The target is a HEAT repeat domain-containing protein from Bacteroidota.

Target sequence: MPNTVKSKIQKKVQTIIELQSEIRKWKDKSEEGVSALIHRFEKTPRDEVSIYFIPYFTDDTFSKILIQIANTYKDNRKLQINVISALGNMISRYKLEETQEIYDYFKANMFKKGISAFVAIHLPYLKGFIAEEKPWDYFMSIHKMAPKKIAEEQFVAVIREHILEIPNDYRDDVISFLKQKKQAANNEGGKKYYQELIDKIEN

Starting binder: DEEDMEDFISEFAGKYFDRINKILEKNDPDSPKTKKEIEKIKKEAYFVFKFLFGDDSDDYDNLFMSNLYRRVKSRIEFLQ

Structure prediction before any mutation:
Amino acid sequence: MPNTVKSKIQKKVQTIIELQSEIRKWKDKSEEGVSALIHRFEKTPRDEVSIYFIPYFTDDTFSKILIQIANTYKDNRKLQINVISALGNMISRYKLEETQEIYDYFKANMFKKGISAFVAIHLPYLKGFIAEEKPWDYFMSIHKMAPKKIAEEQFVAVIREHILEIPNDYRDDVISFLKQKKQAANNEGGKKYYQELIDKIEN
Amino acid sequence: DEEDMEDFISEFAGKYFDRINKILEKNDPDSPKTKKEIEKIKKEAYFVFKFLFGDDSDDYDNLFMSNLYRRVKSRIEFLQ
């Protein structure tokens, strides 16, 4: 009797294996070819989380190859975004070991134009960043990044997660930002969501 | 472009999935308390998705559902 869930997962596992094999041969391929392979690699697990992906998403040697490729093609914006997203998700969802090399790669790109918002999605949750002395200087920079929709929602997320830890110097700016988000919301549920955050800060 | 928008929506939905998955890692998925918390987060994600992406959100409903709701369902089924 066919198992539709198992068959879908097996196809994705085989796709992941094939993509990793081709990416390991990156030096034999064009920049555009490697970029497309990495995009497919990042995209493949977007609708599924499975224990059967763990051996492939916790491979430290493969993670180093991704960083080597990214460092070779530093001006390829989409390649950087896909490497950042792949590594960030492999750490958060599959517990890939966060090495100093991975952390340094994220740090080197945290303000790079065109990719900084995607770094901001993952950097606050890396163990290297959690030890940072002034995290709110970075958090306050997030809402100014592009793409605006992603950056602003990440800023809302860090506000919510750190709502009892907002420095006095930034408090009024955070409240002003949340008021702007509340005003822009087009339904009562959205307006209530932002008002609850404002209330927690003010009270 | 269109490919960038799909990537943005996937990252957005992925953040909410990650929040739900942390709950599932530490709590019984069959517990009524856990189920209630997960439903609250799914509702929050959908409301924010609809007004963050505005008029465009109707074009991406299926992508959002795949990246959040189906993934959450799939994860719960594996925990059983």

All structures and binding changes here are computed from modelled interfaces, not measured.

## Step 1: Proline

Problem: How does the swap D7P, in the binder's first helix, affect the starting template?

Solution: Predicted affinity decreases. Asp7 forms a salt bridge with target Arg46, while the variant cannot be placed reliably. Proline removes the charge and may distort the helix.

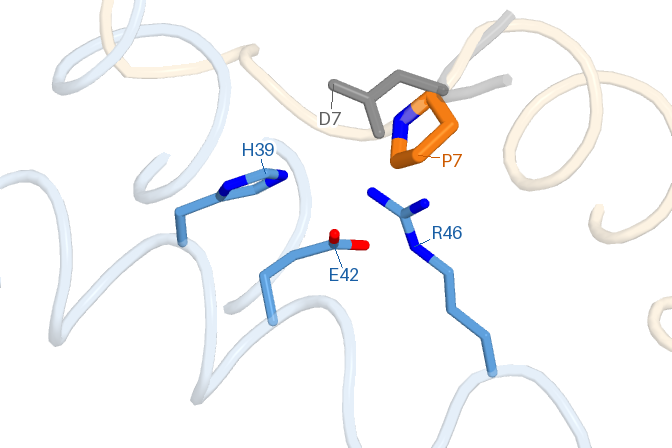
D7P overlaid on the earlier pose near His39, Glu42 and Arg46, with the old side chain gray, the new orange and target residues blue. Throughout, dashed lines are the polar contacts of just the one model drawn; a bond that most other predictions lack is treated as absent in the text.

## Step 2: Two helices

Problem: What follows from K15L in helix 1 with S74P in helix 3?

Solution: The pair is inferior by the score. Lys15 and Ser74 hydrogen-bond to target Gln154 and Glu48, respectively. Neither replacement side chain can do so, and the variant's placement is uncertain.

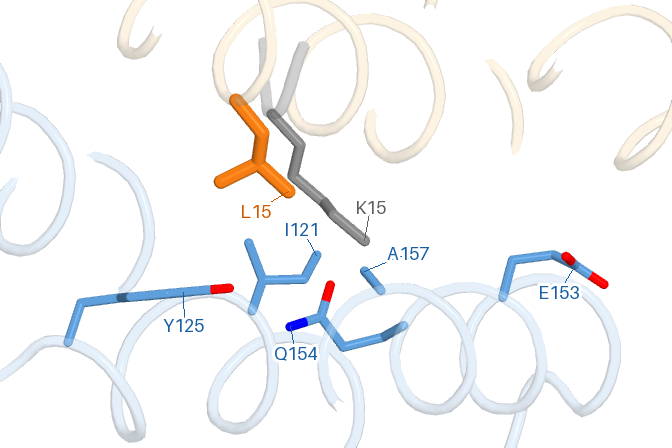
K15L near target Ile121, Tyr125 and Gln154.

## Step 3: Ring to amide

Problem: What does F51N do in helix 2?

Solution: Predicted affinity increases greatly, making this the template. Phe51 lies against target Gly190, whereas Asn51 meets Ala185 and hydrogen-bonds to Asn187. A small polar group may suit this loop better. The binder also shifts, bringing its Met5, Asp7 and Phe8 against target Ile150, Phe118 and Ala117.

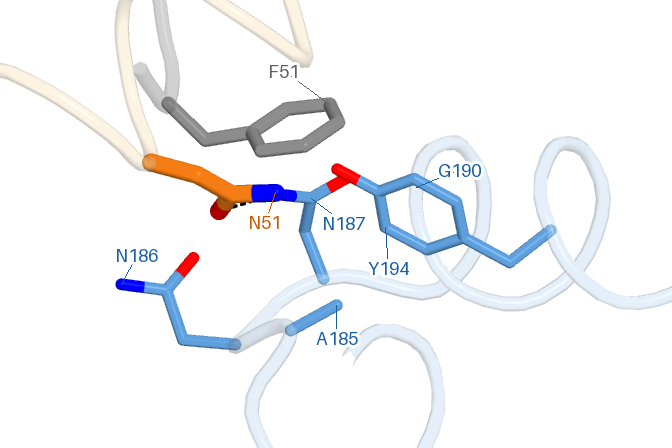
F51N near target Ala185, Asn187 and Gly190.

## Step 4: Two arginines

Problem: How do R19D in helix 1 and R70Y in helix 3 fare?

Solution: A weaker binder is expected. Arg19 touches target Arg160 despite their like charges, but Asp19 gains no lasting salt bridge in exchange. Position 70 has no stable target contact either way.

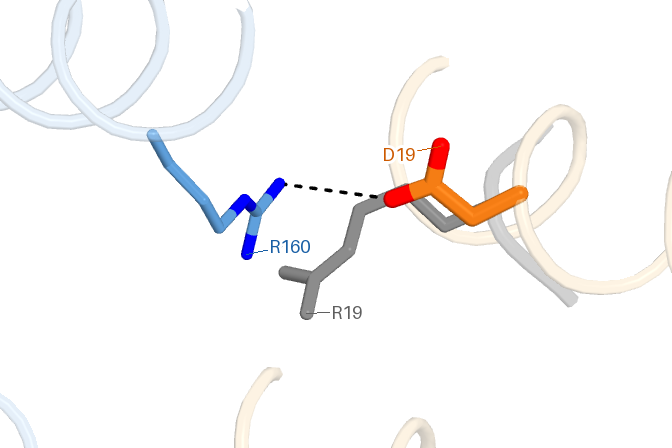
R19D near target Arg160.

## Step 5: Along helix 2

Problem: What happens with K40R and L52F?

Solution: The result is far inferior by the score. Position 40 stays out of steady contact. Phe52 retains the leucine's target partners, Lys149 and Glu153, adding a backbone hydrogen bond to Lys149. However, binder Asp7 and Phe8 lose target Phe118, so the ring may disturb the fit.

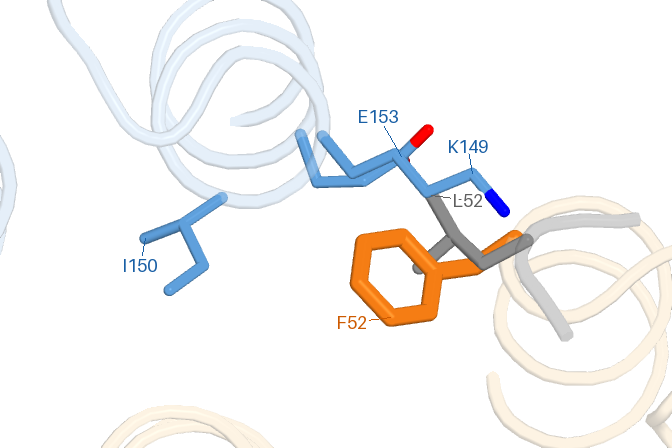
L52F near target Lys149, Ile150 and Glu153.

## Step 6: Aromatic side chains

Problem: Does the interface accommodate E11Y in helix 1 and E44W in helix 2?

Solution: Predicted affinity falls sharply. Glu11 hydrogen-bonds to target Ser85, Asn89 and His122, while Glu44 pairs with target Arg160 and Tyr193. Bulky rings probably disrupt these polar sites, and no dependable pose emerges.

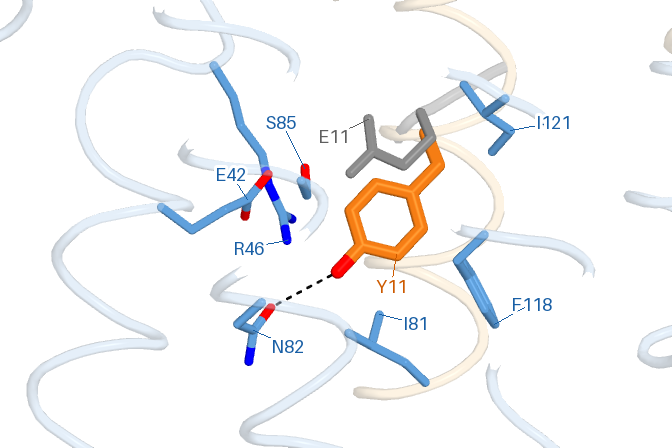
E11Y near target Glu42, Arg46, Ser85 and Ile121.

## Step 7: Branching and charge

Problem: What comes of L52I in helix 2 with F78E in helix 3?

Solution: This is expected to be a stronger binder and becomes the template. Ile52 keeps target Glu153 but leaves Lys149. Glu78 only grazes target Ile51, where the phenylalanine rested. Binder Asn51 switches its hydrogen bond from target Asn187 to Tyr194. These contacts do not clearly explain the gain.

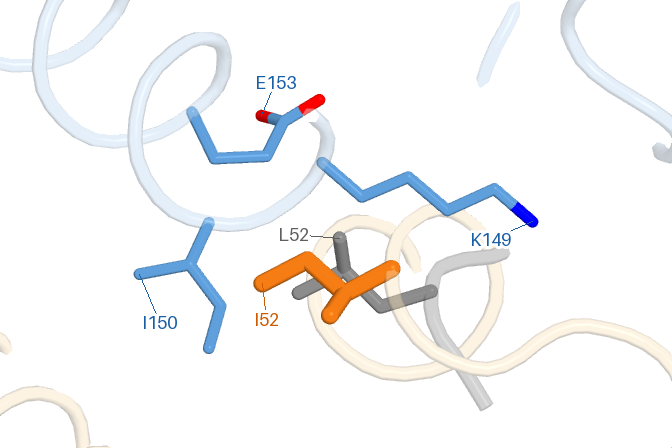
L52I near target Lys149, Ile150 and Glu153.

## Step 8: Neighbors in helix 1

Problem: What do D7N and F8L do together?

Solution: Predicted affinity is about level, so the template stays. Asn7 loses the salt bridges to target Arg46 and Lys78. Leu8 covers the same hydrophobic target patch as Phe8: Ala117, Phe118, Ile121, Pro147 and Ile150. A ring seems unnecessary there.

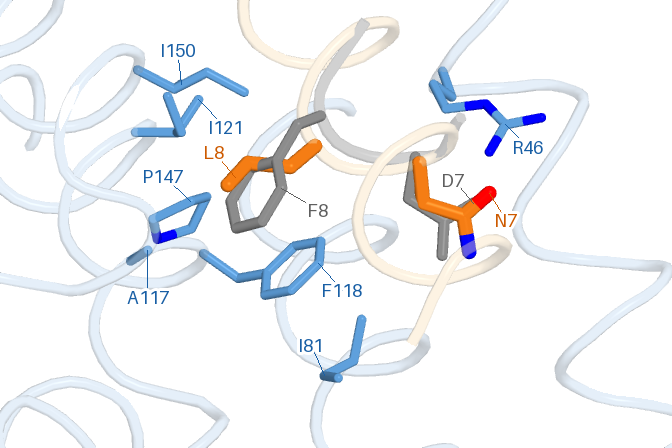
F8L and D7N near target Arg46, Phe118 and Ile150.

## Step 9: Acid to hydrocarbon

Problem: How does D4I fare early in helix 1?

Solution: It is inferior by the score. Ile4 still touches target Phe118 but forfeits the aspartate's salt bridges to Arg77 and Lys78. This basic patch appears to favor an acid.

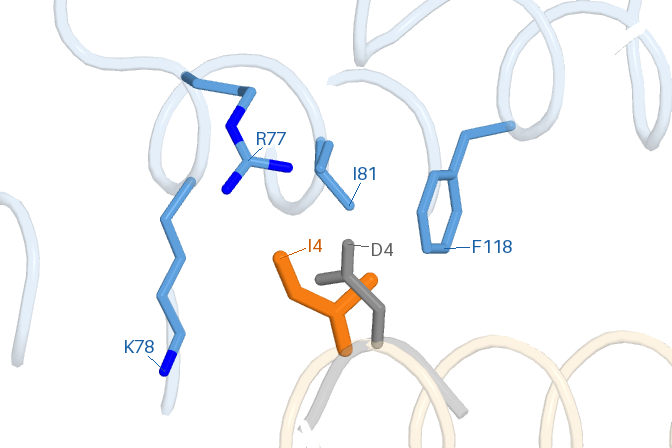
D4I near target Arg77, Lys78 and Phe118.

## Step 10: Within helix 3

Problem: What is the effect of R71L?

Solution: Predicted affinity increases, and the swap joins the template. Arg71 bonds to target Asp47 and the Arg46 backbone, but sits near the positive charges of Arg46 and Arg93. Leu71 rests against target Asp47 and Glu48. Relief from repulsion plausibly outweighs the lost bonds.

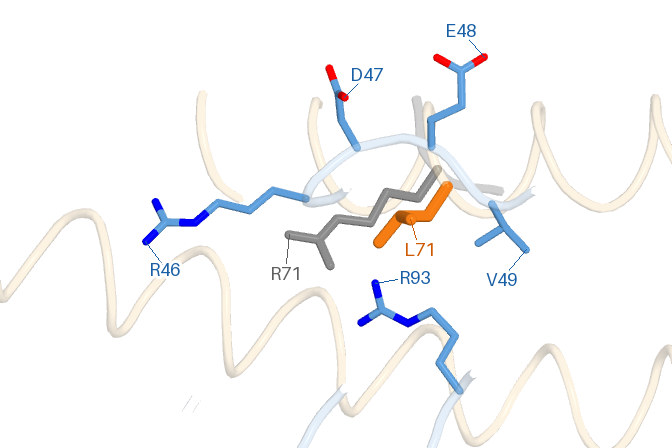
R71L near target Arg46, Asp47, Glu48 and Arg93.

## Step 11: Hydroxyl and leucine

Problem: Do F47Y in helix 2 and E78L in helix 3 matter?

Solution: The score hardly moves, and neither is kept. Tyr47 retains target Gly189 but loses Asn187. Leu78 retains target Ser50 but lacks the glutamate's hydrogen bond to the Ile51 backbone. New bonds from binder Ser10 and Glu11 to target Arg46 may compensate.

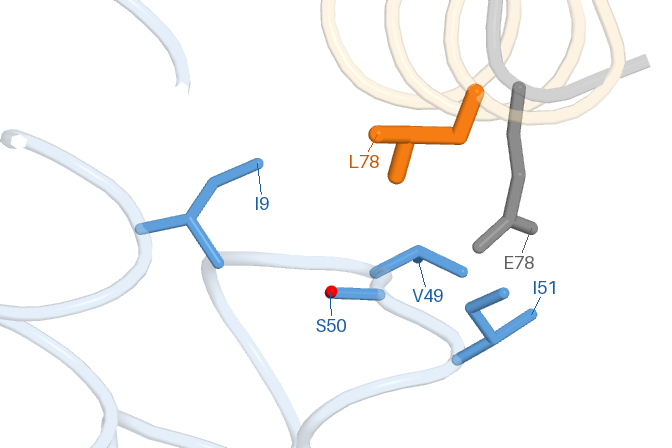
E78L near target Val49, Ser50 and Ile51.

## Step 12: One turn apart

Problem: What if F8L is paired with E11N in helix 1?

Solution: The pair is superior by the score, and both enter the template. Leu8 preserves the hydrophobic contacts. Asn11 keeps the hydrogen bonds to target Ser85, Asn89 and His122 without placing a negative charge beside Glu42. That may explain the gain, although neither swap is tested alone.

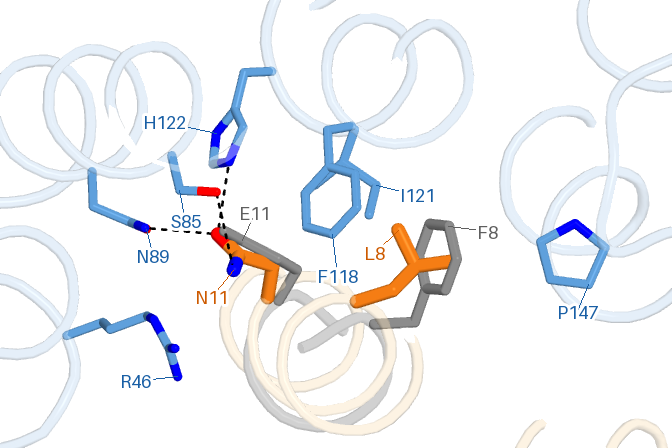
E11N and F8L near target Ser85, Asn89, Phe118 and His122.

## Step 13: Redistributing charge

Problem: How do E44L in helix 2 and L71R in helix 3 fare?

Solution: A much weaker binder is expected. Leu44 loses the salt bridge to target Arg160 and the hydrogen bond to Tyr193. Arg71 again crowds the like charge of target Arg93. Both could contribute.

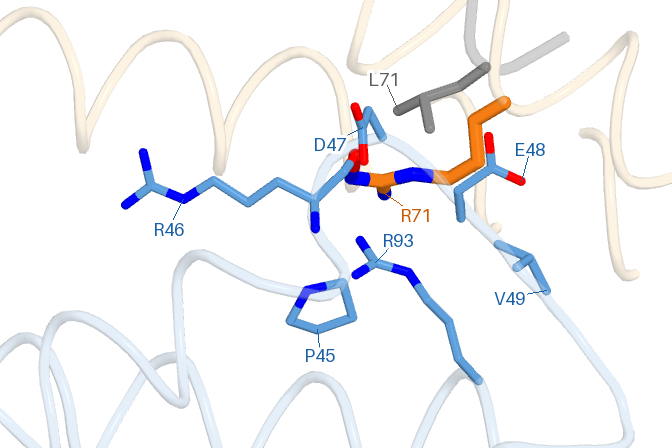
L71R near target Arg46, Val49 and Arg93.

## Step 14: Near the N-terminus

Problem: What does E3Q change?

Solution: Predicted affinity holds roughly steady, and the template stands. Gln3 still touches target His39 but loses the salt bridge to Lys78. A new bridge from binder Asp1 to target Arg77 may offset this.

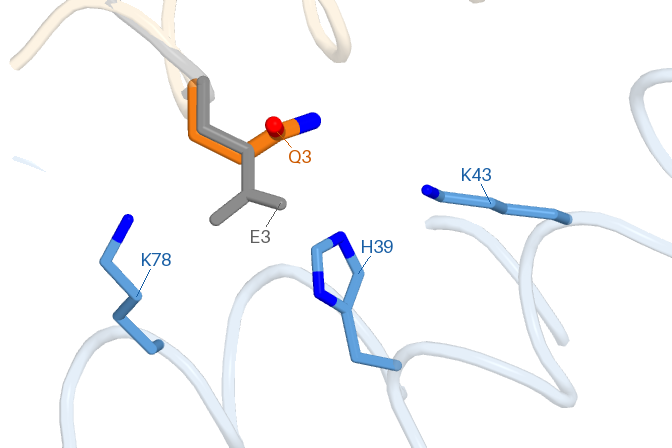
E3Q near target His39 and Lys78.

## Step 15: Side-chain shape

Problem: What results from L8I and K15A in helix 1?

Solution: Predicted affinity drops. Of the leucine's hydrophobic partners, Ile8 keeps only target Ile150. Ala15 no longer reaches target Ile121 and Tyr125. Poorer coverage of this surface is a likely cause.

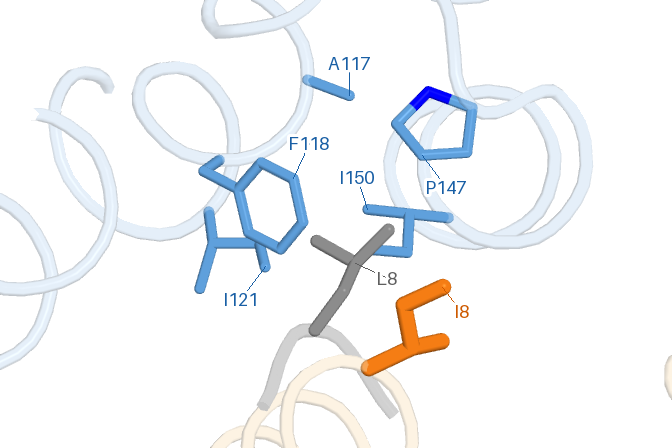
L8I near target Ala117, Phe118, Ile121, Pro147 and Ile150.

## Step 16: Smaller side chains

Problem: How do F47L in helix 2 and R75V in helix 3 compare with the template?

Solution: They are jointly inferior by the score. Leu47 keeps target Gly189 but loses Gly190, perhaps because a flat ring covers glycines better. Val75, like the arginine, touches target Val49.

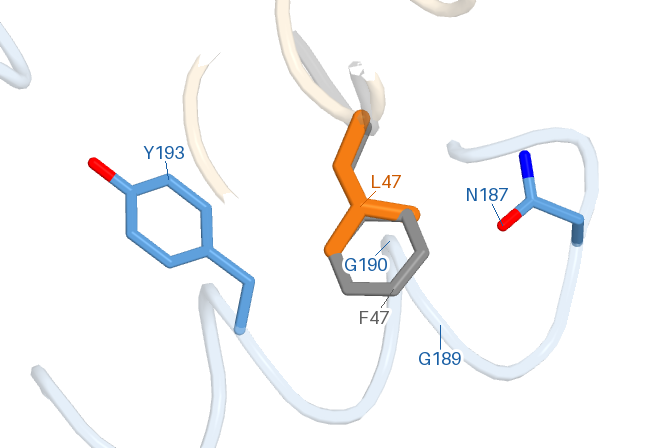
F47L near target Gly189 and Gly190.

## Step 17: Ring to acid

Problem: What does F12E do in helix 1?

Solution: It is expected to be a weaker binder. Phe12 lies against target Ile150, Glu153 and Gln154. Glu12 gains a hydrogen bond to Gln154 but leaves Glu153. An acid probably fits poorly between hydrophobic Ile150 and acidic Glu153.

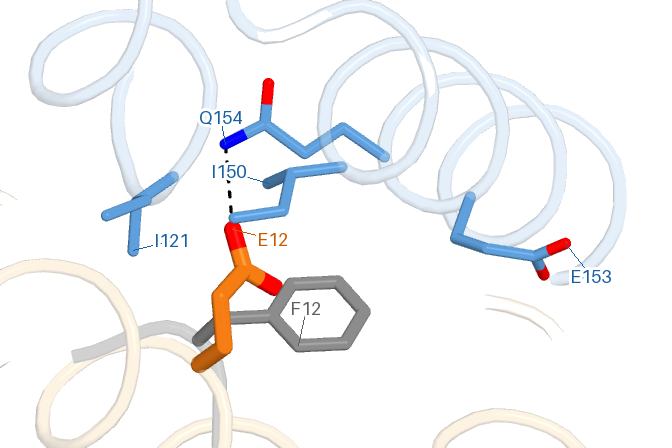
F12E near target Ile150, Glu153 and Gln154.

## Step 18: Early in helix 1

Problem: What happens when E3Q accompanies M5L?

Solution: The score is essentially unchanged, so neither is adopted. Gln3 again loses the bridge to target Lys78. Leu5 only brushes target Pro147, which Met5 rests against, and Ile150.

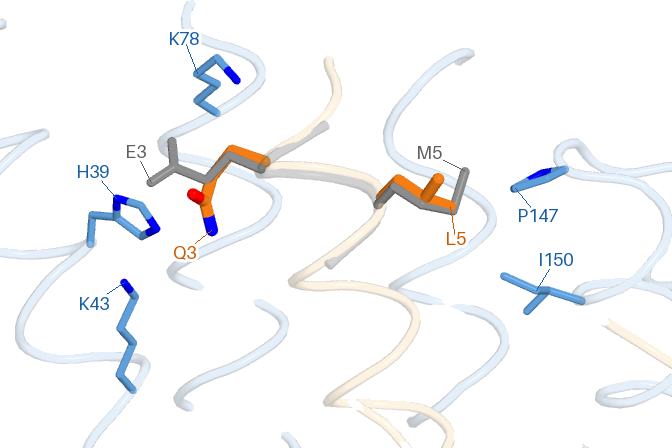
E3Q and M5L near target His39, Lys78, Pro147 and Ile150.

## The resulting design

The best design is the template from step 12, carrying F8L, E11N, F51N, L52I, R71L and F78E. It is far superior to the start by the score, with a confidently predicted interface.

Final binder: DEEDMEDLISNFAGKYFDRINKILEKNDPDSPKTKKEIEKIKKEAYFVFKNIFGDDSDDYDNLFMSNLYRLVKSRIEELQ

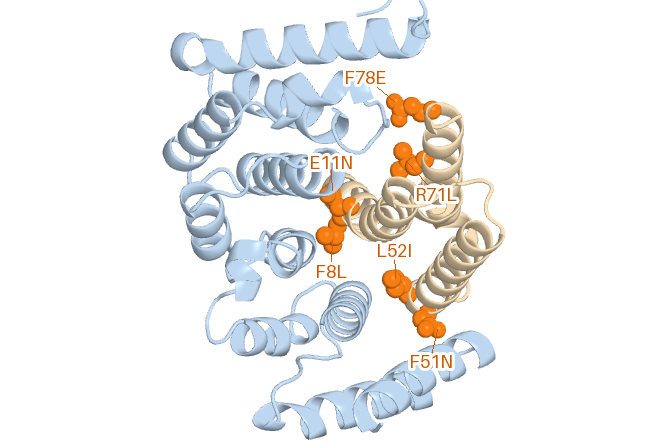
The final complex, with the target pale blue, the binder pale orange and changed side chains as orange spheres.

In binder helix 1, the predictions favor a hydrophobic core with polar partners around it. Leucine or phenylalanine at 8 covers the target's Phe118 patch, and phenylalanine at 12 meets Ile150. An acid at 4 faces target Arg77, while asparagine at 11 serves Ser85, Asn89 and His122. Positions 3 and 5 appear tolerant.

Elsewhere, they favor asparagine at 51 near target Asn187 and Tyr194, and leucine rather than arginine at 71. Paired swaps more tentatively support Lys15, Glu44 opposite target Arg160, an aromatic ring at 47, and Ile52 with Glu78.

The predictions argue against proline in the contacting helices, a hydrocarbon at 4 and an acid at 12. Variants with isoleucine at 8 or bulky rings at 11, 44 or 52 also score lower, though always alongside another swap.